The target is cytokinin riboside 5'-monophosphate phosphoribohydrolase from the Terrabacteria group.

Target sequence: MNICIYGASSAKLKKIYYEKTEELGQLMGKRGHGLVFGGGKEGLMGAAARGVDREKGYILGIAPRFFDQPGVLYEHCTEFIFTENMRERKHLLESRSDATIVVPGGIGTYEEFFEILTLKSLGRIDRPIVLYNIQGYYDSMQALLEYTAGEKFMSRAVVGMCRFMKDPEEILDYIENYRNYGGRL

Starting nanobody, numbered sequentially along the chain: QVQLQESGGGLVQAGGSLRLSCTTSGLTSSIDYASWFRQAPGEEREFVGAINWYDGYTDYADSVKGRFTISRDNAKNTFYLQMNSLKTEDTAVYYCAAETLFRNEGLGFVEYWGQGTQVTVSS

A model of the two together, with the target as the first chain:
């Protein structure tokens, strides 16, 4: 499967975040999954790419042309698509992938997560969405979603459209065994 | 007009089994989340278990784990509660509930409830 990863671009995170994300990428490569990502060489996106690359897995980078500068983009992608703008990049990240893993990140990662969750809720896509809860990073996000549903601002079905997991083997098992809800798409 | 109807309740001896059905009618879209609740006299309504329609993931109250199983039949818009190894403590009115999302910008939803079916477990 082609798995899209959203995550932090920062190089200043605790070492554990990079190590766990690279481990996930390596496991993806070992299981024959490809990576689809925003093309940056730093942060957790770069860690995922390095992990998959170590297993010589397929890596698709997607970035706007104006990110094509020395030292910015991961150099060992199998394929790279340059876009005219960020909207086109976001669309291709979604359309070129079969599953989404959200590793730790900031507001940009949250925007990407909530967009894919919203599209799934609207019935525009149907795919596994997993938040990789390294060090409990997403505990507060899970609590927010559960609280929101409990207050009836959204259905509990929406909370169930994503999964919070801490074990990369379990994450990939879930993705590999995911079943679409019949007739929704 | 949407209606949920429970069936399969009744009297059963402890250690026995019952299968409850929740049949939906009048729905124009699929169920997104389905659940079972129960209420004994003088008690608050208690969560029993639920199934998320998207991945088939089920969750159960601790008191029924390993004994109760939720399943579904998408072709019939019906879901089930298989109750095994019944105990006198399982005596209650059982309710099914379902949530259906509006696939629009508001992402609103509707929650539907059944009327309840009595389950009585005798010693």
């Amino acid at each position: 499967m082609n798995i899209c990863i959203y995550g932090a671009s920062s190089a200043k995170l605790k070492k554990i975040y990079y190590e766990k994300t690279e481990e996930l990428g390596q496991l993806m490569g070992k299981r024959g999954h490809g990576l689809v990502f925003g093309g940056g060489k730093e942060g957790l996106m770069g860690a995922a790419a390095r992990g998959v690359d170590r297993e010589k897995g397929y890596i698709l980078g997607i970035a706007p042309r104006f990110f094509d500068q020395p030292g910015v983009l991961y150099e060992h992608c199998t394929e790279f698509i340059f876009t005219e703008n960020m909207r086109e990049r976001k669309h291709l990240l979604e359309s070129r992938s079969d599953a989404t893993i959200v590793v730790p990140g900031g507001i940009g990662t949250y925007e990407e997560f909530f967009e894919i969750l919203t599209l799934k809720s609207l019935g525009r896509i149907d795919r596994p969405i997993v938040l990789y809860n390294i060090q409990g990073y997403y505990d507060s996000m899970q609590a927010l979603l559960e609280y929101t549903a409990g207050e009836k601002f959204m259905s509990r079905a929406v909370v169930g459209m994503c999964r919070f997991m801490k074990d990369p083997e379990e994450i990939l098992d879930y993705i590999e065994n995911y079943r679409n809800y019949g007739g929704r798409l | 007009q949407v209606q949920l109807q429970e069936s399969g309740g009744g009297l059963v001896q402890a250690g026995g089994s019952l299968r409850l059905s929740c049949t939906t009618s009048g729905l124009t879209s699929s169920i997104d989340y389905a659940s079972w609740f129960r209420q004994a006299p003088g008690e608050e309504r208690e969560f029993v278990g639920a199934i998320n329609w998207y991945d088939g993931y089920t969750d159960y109250a601790d008191s029924v784990k390993g004994r109760f199983t939720i399943s579904r039949d998408n072709a019939k818009n019906t879901f089930y509660l298989q109750m095994n190894s019944l105990k006198t403590e399982d005596t209650a009115v059982y309710y099914c509930a379902a949530e259906t999302l509006f696939r629009n910008e508001g992402l609103g939803f509707v929650e539907y409830w059944g009327q309840g079916t009595q389950v009585t477990v005798s010693s």

All structures and outcomes here are computed by a prediction model rather than measured, and real binding may differ.

What does Glu99Gln, in the nanobody's CDR3, do to the starting design? The mutant is predicted to bind worse. Glu99 hydrogen-bonds to the target's Ser155 and the backbone of its Arg156, whereas with glutamine the model cannot place the nanobody reliably. The two side chains are similar in size, so the negative charge probably matters. The starting design remains the baseline.

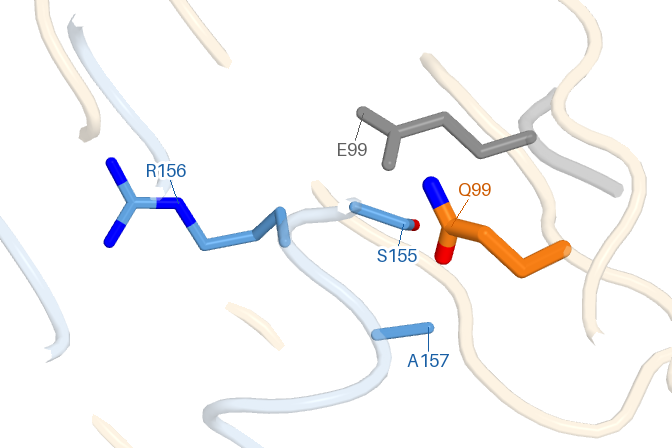
Glu99Gln beside target Ser155, Arg156 and Ala157, with the old side chain gray, the new one orange and target residues blue. Dashes in these pictures mark polar contacts in a single prediction; a bond that most other predictions lack is treated as absent in the text.

How does Asp32Trp in CDR1 fare? Predicted binding is worse. Asp32 forms a salt bridge with Arg184, near the target's C-terminus, which a bulky, neutral indole cannot reproduce. The mutant's position on the target is uncertain, and aspartate stays.

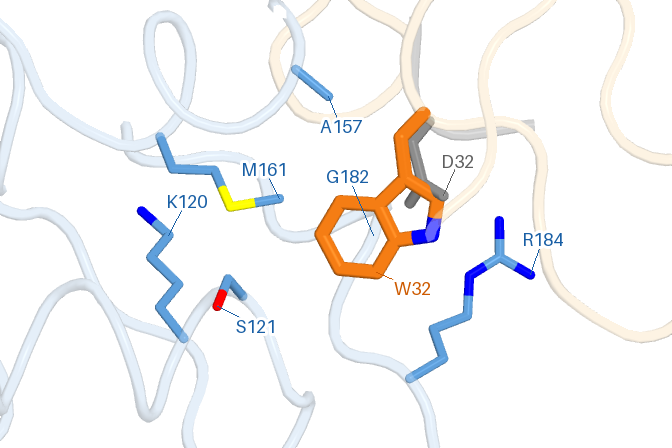
Asp32Trp with target Lys120, Ser121, Ala157, Met161 and Arg184.

What about Tyr57Ile in CDR2? This mutant is predicted to bind better and becomes the baseline. Neither tyrosine nor isoleucine keeps a consistent contact with the target, so the contacts leave the gain unexplained.

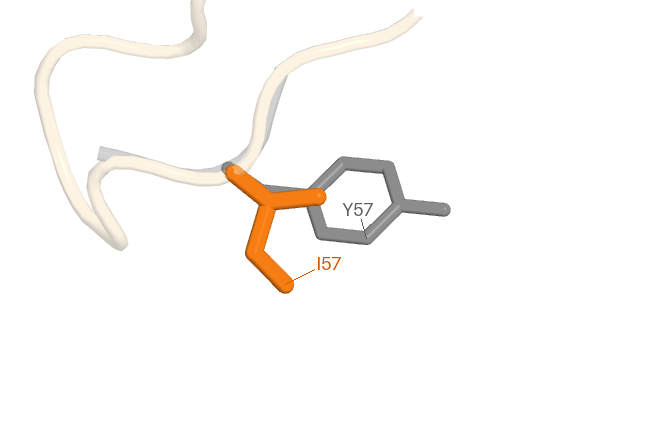
Tyr57Ile, with the old binder laid onto the new pose and no target residue close enough to draw.

What follows from Leu101Gly in CDR3? The model predicts far worse binding. Leu101 rests against the target's Ser155, and with glycine no dependable binding arrangement emerges. Removing the side chain probably costs both packing surface and loop stiffness, and the edit is dropped.

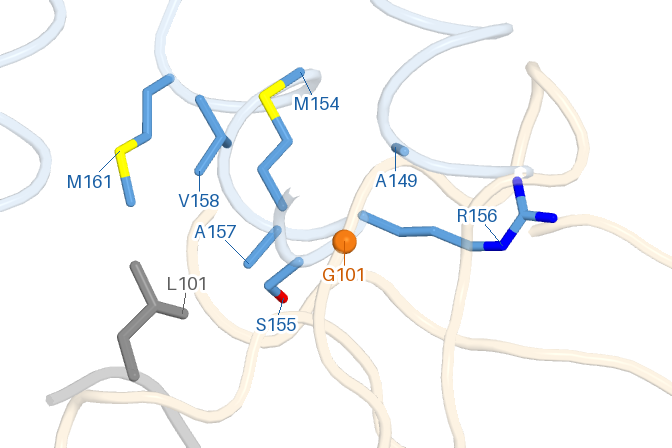
Leu101Gly laid onto the earlier pose, near target Met154, Ser155, Arg156, Ala157 and Val158.

And Leu101Ile, at the same position? It is expected to bind better, and is carried forward. Isoleucine keeps the contact with target Ser155, while the nanobody's Glu111 gains a salt bridge to target Arg156. Taken with the glycine result, this suggests that the site needs hydrophobic bulk, and that branching near the backbone may shape the loop favorably.

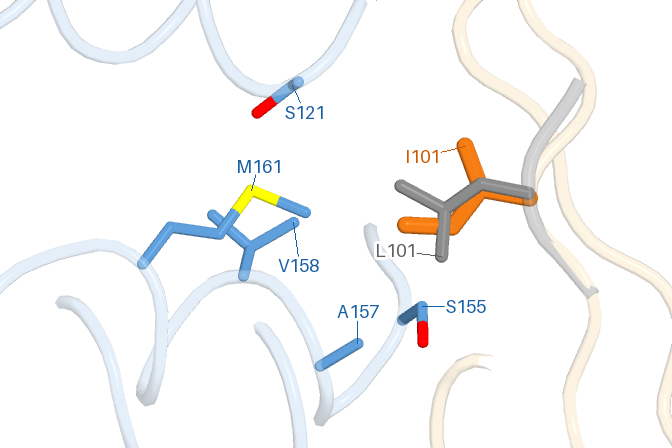
Leu101Ile with target Ser121, Ser155, Ala157, Val158 and Met161.

How does the baseline respond to Glu99Asn? It is predicted to bind far worse. By now Glu99 supplements its hydrogen bonds with packing and a salt bridge to target Arg156. The asparagine mutant cannot be placed with confidence. Both amides tried here lack the charge, and asparagine is also shorter, which may add to the cost. Glutamate stays.

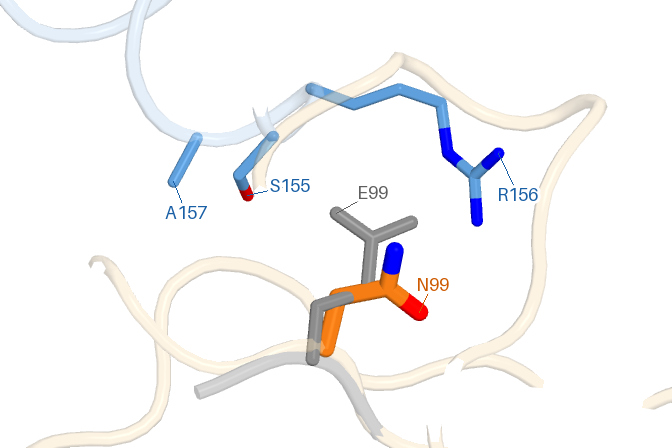
Glu99Asn laid onto the earlier pose, beside target Ser155, Arg156 and Ala157.

What is the effect of Tyr33Asn in CDR1? Far worse binding is predicted, so the baseline stands. Tyr33 lies against Arg156 and Ala157 in a target helix, and the mutant has no well-defined docking position. A small polar amide is probably a poor substitute for the ring's broad face.

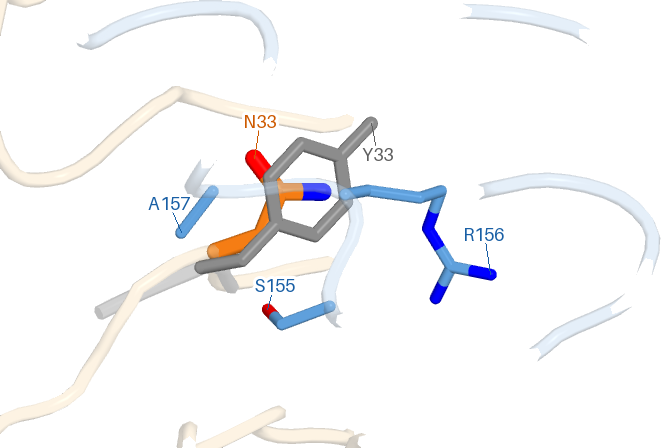
Tyr33Asn laid onto the earlier pose, near target Ser155, Arg156 and Ala157.

Where does Asn52Leu in CDR2 lead? The mutant is predicted to bind worse and is set aside. Asn52 hydrogen-bonds to the target backbone at Arg156 and Ala157 and packs against the latter, whereas leucine only packs, against Ala157 and Gly160. The nanobody's Tyr54 gains contact with target Lys120, and its Asp55 pairs with target Arg163. However, its Ser30, Ile31 and Asp32 all lose their bonds to target Arg184, which may outweigh those gains.

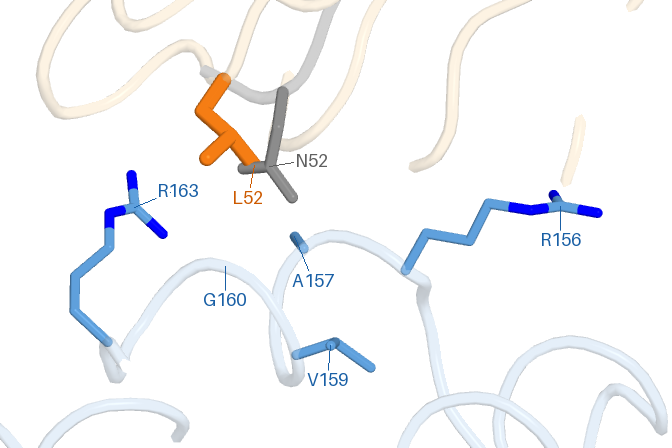
Asn52Leu with target Arg156, Ala157, Val159, Gly160 and Arg163.

How does Asn52Phe compare with the baseline? It is predicted to bind better and takes over that role. Phenylalanine also gives up the backbone hydrogen bonds, and settles on target Gly160, whose lack of a side chain leaves room for a flat ring. The nanobody's Asp55 gains a salt bridge to target Arg163 and a hydrogen bond to target Tyr174, and its Ile57 now meets Arg163.

In exchange, the nanobody's Ile31 loses its backbone bond to target Arg184, and its Tyr54 leaves target Ala157 and Gly160. Leucine brought the Arg163 salt bridge too, so the advantage more likely lies in the ring's fit and in CDR1 keeping more of its hold.

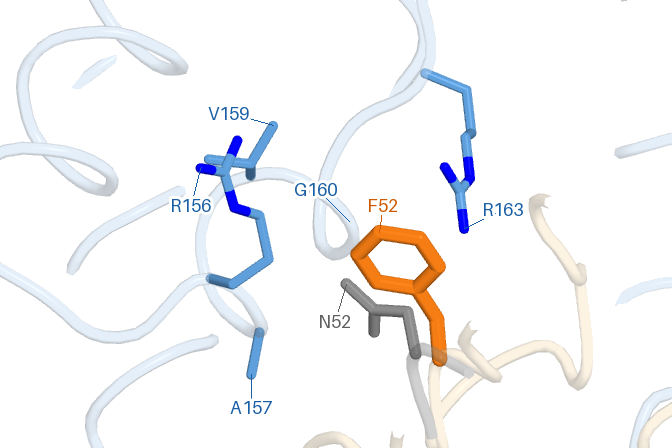
Asn52Phe with target Arg156, Ala157, Val159, Gly160 and Arg163.

What happens with Asp32Gly? Predicted binding is far worse, and the edit is discarded. The salt bridge to target Arg184 disappears, and glycine merely grazes target Ala157. CDR3 changes as well: Ile101 trades target Ser155 for Met161, and Arg103 loses its hydrogen bond to the backbone of target Ser121 and its packing against Leu122. With both a large and a tiny replacement faring worse, aspartate may help position the whole nanobody.

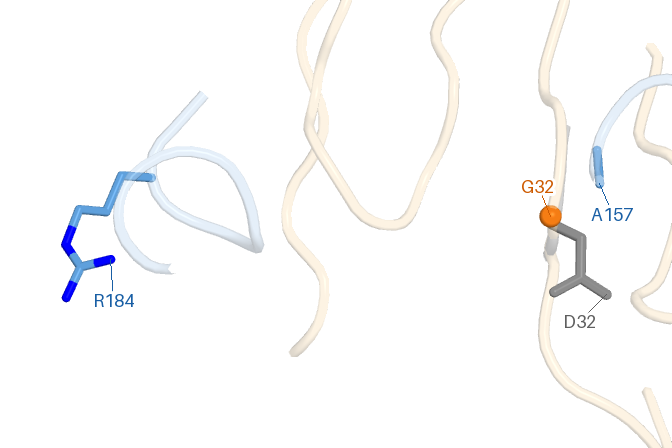
Asp32Gly with target Ala157 and Arg184.

What does Gly106Tyr do in CDR3? The mutant is predicted to bind about as well as the baseline, which is kept. Neither residue engages the target consistently, so the added ring appears to have nothing to work with.

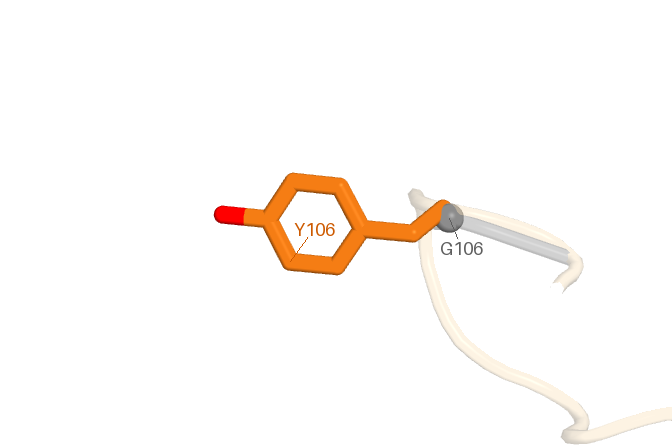
Gly106Tyr, with no target residue close enough to draw.

How about Ser30Asn in CDR1? Expected binding is essentially unchanged, and serine stays. Its hydrogen bond to target Arg184 is lost in the mutant, while the nanobody's Asp55 gains packing against target Tyr178. Either that bond contributes little or the new contact offsets it.

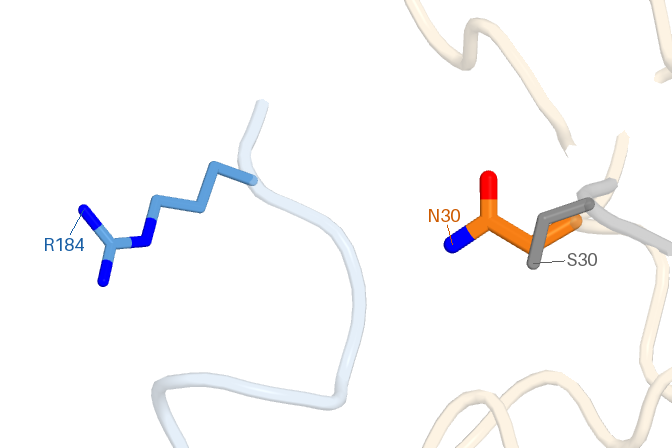
Ser30Asn with target Arg184.

What comes of Phe109Leu in CDR3? The model expects far worse binding, so phenylalanine is retained. The ring covers Lys152, Met154 and Ser155 in a target loop, while leucine reaches Lys152 and Ser155 but misses Met154. Methionine packs well against aromatic rings, so hydrophobicity alone seems insufficient here.

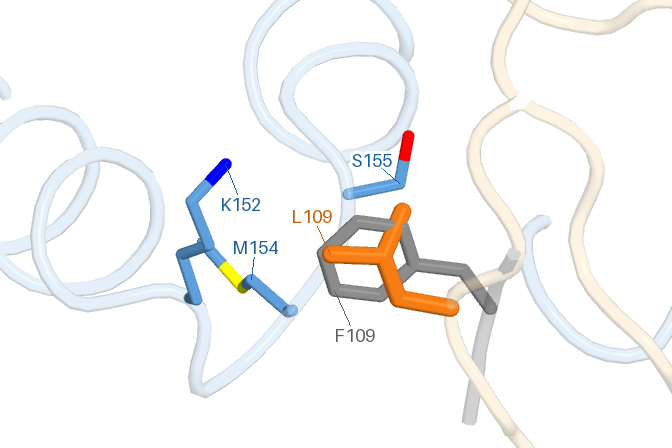
Phe109Leu with target Lys152, Met154 and Ser155.

How does Tyr33Ala turn out? It is predicted to bind far worse and is not kept. Alanine still touches target Ala157 but no longer reaches Arg156. The nanobody's Phe47, Phe52 and Ile57 gain contacts with target Arg156, Ala157 and Tyr174, respectively, without making up the loss. Since polar asparagine and nonpolar alanine both fall far short, the ring's size and shape probably count.

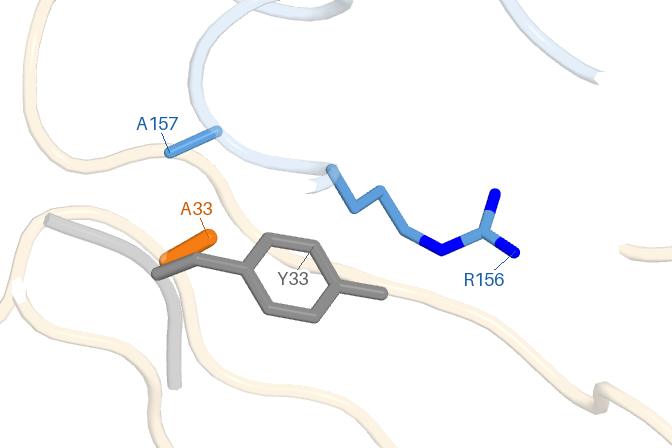
Tyr33Ala with target Arg156 and Ala157.

What does Leu107Arg change in CDR3? Predicted binding stays about level, and the baseline stands. Leucine sits against Ser121 and Leu122 in a target helix, whereas arginine only brushes Thr118 and Leu122. That leucine's packing therefore seems to contribute little.

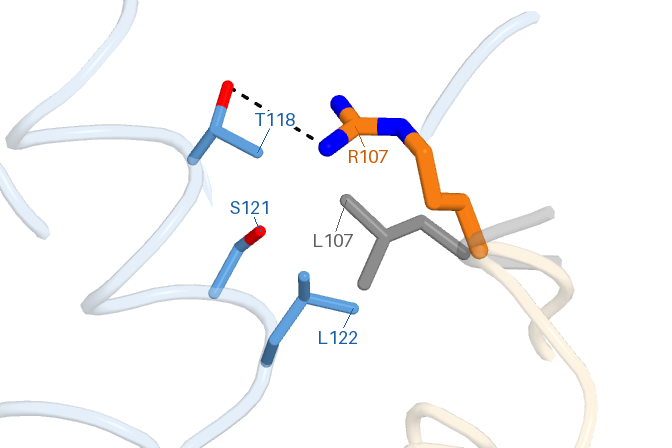
Leu107Arg with target Thr118, Ser121 and Leu122.

What is the result of Gly56Trp in CDR2? The mutant is expected to bind much like the baseline and is not adopted. Glycine hardly reaches target Tyr181, while tryptophan packs against it. An added contact, even between aromatic rings, need not improve a design.

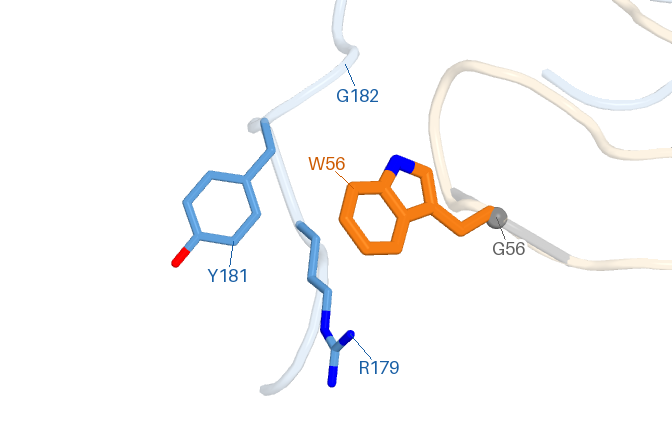
Gly56Trp with target Arg179, Tyr181 and Gly182.

What happens when Glu105Arg reverses a charge in CDR3? No real change in binding is predicted, so glutamate remains. It only skims target Leu122, and arginine makes no lasting contact, though the nanobody's Ile57 gains one with target Tyr174. Charge seems to matter little at this peripheral position.

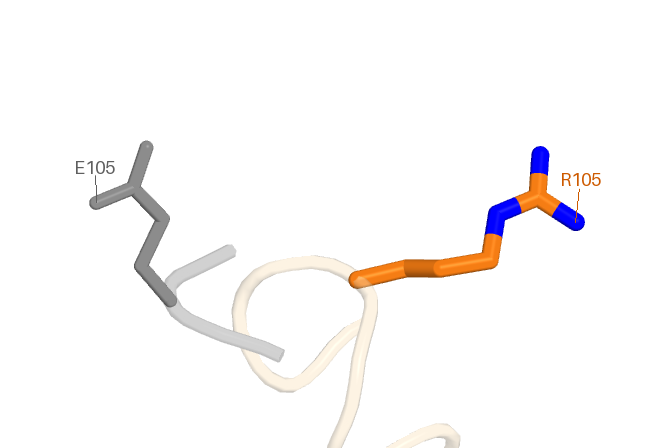
Glu105Arg, with the old binder laid onto the new pose and no target residue close enough to draw.

And what of Tyr54Ile in CDR2? The mutant is predicted to bind better and becomes the baseline. Tyrosine lies against target Lys120, Met161 and Arg184, and isoleucine keeps only the Lys120 contact. Meanwhile, the nanobody's Ile101 gains packing against target Ala157. The smaller side chain may let CDR3 settle more closely against the target.

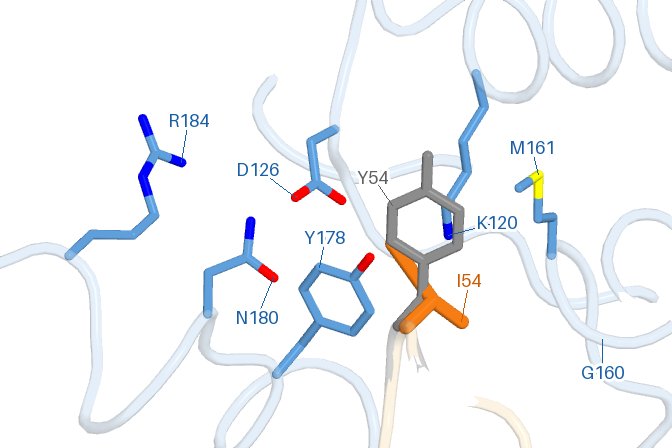
Tyr54Ile with target Lys120, Asp126, Gly160, Met161 and Arg184.

The best design thus combines Asn52Phe, Tyr54Ile, Tyr57Ile and Leu101Ile. It is predicted to bind far better than the starting nanobody, although its modelled interface is only moderately confident.

Final sequence: QVQLQESGGGLVQAGGSLRLSCTTSGLTSSIDYASWFRQAPGEEREFVGAIFWIDGITDYADSVKGRFTISRDNAKNTFYLQMNSLKTEDTAVYYCAAETIFRNEGLGFVEYWGQGTQVTVSS

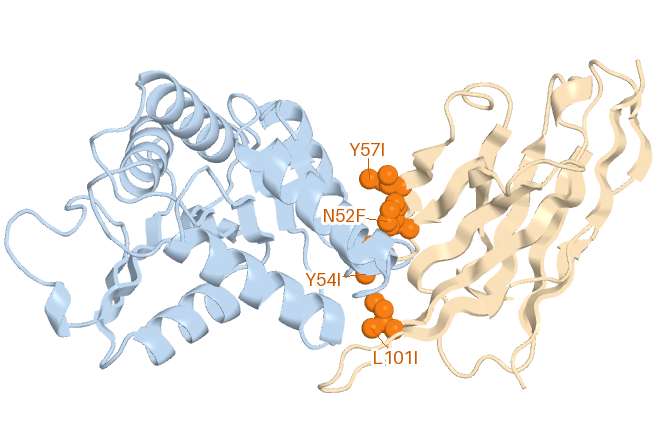
The final complex, with the target pale blue, the nanobody pale orange and the side chains that differ from the start as orange spheres.

The predictions favor a binder centered on the target's stretch from Lys152 to Arg163. On the nanobody, they favor Glu99 for hydrogen bonds to target Ser155 and the Arg156 backbone, and branched, hydrophobic Ile101 against target Ser155 and Ala157. Aromatic rings suit the surrounding positions: Tyr33 on target Arg156 and Ala157, Phe109 on target Lys152, Met154 and Ser155, and Phe52 on target Gly160 and Arg163. Isoleucine is preferred to tyrosine at nanobody position 54, beside target Lys120, and at 57, which ends up against target Arg163.

The nanobody's Asp55 and Glu111 pair with target Arg163 and Lys152, respectively, and its Arg103 holds target Ser121 and Leu122, though none of these is tested by an edit. Its Asp32 is worth keeping, even though the salt bridge to target Arg184 is not among the final contacts.

The predictions argue against neutralizing the nanobody's Glu99 or Asp32, shrinking its rings at 33 and 109, putting leucine at 52 or stripping the side chain from 101. The edits tried at its positions 30, 56, 105, 106 and 107 make little difference to predicted binding.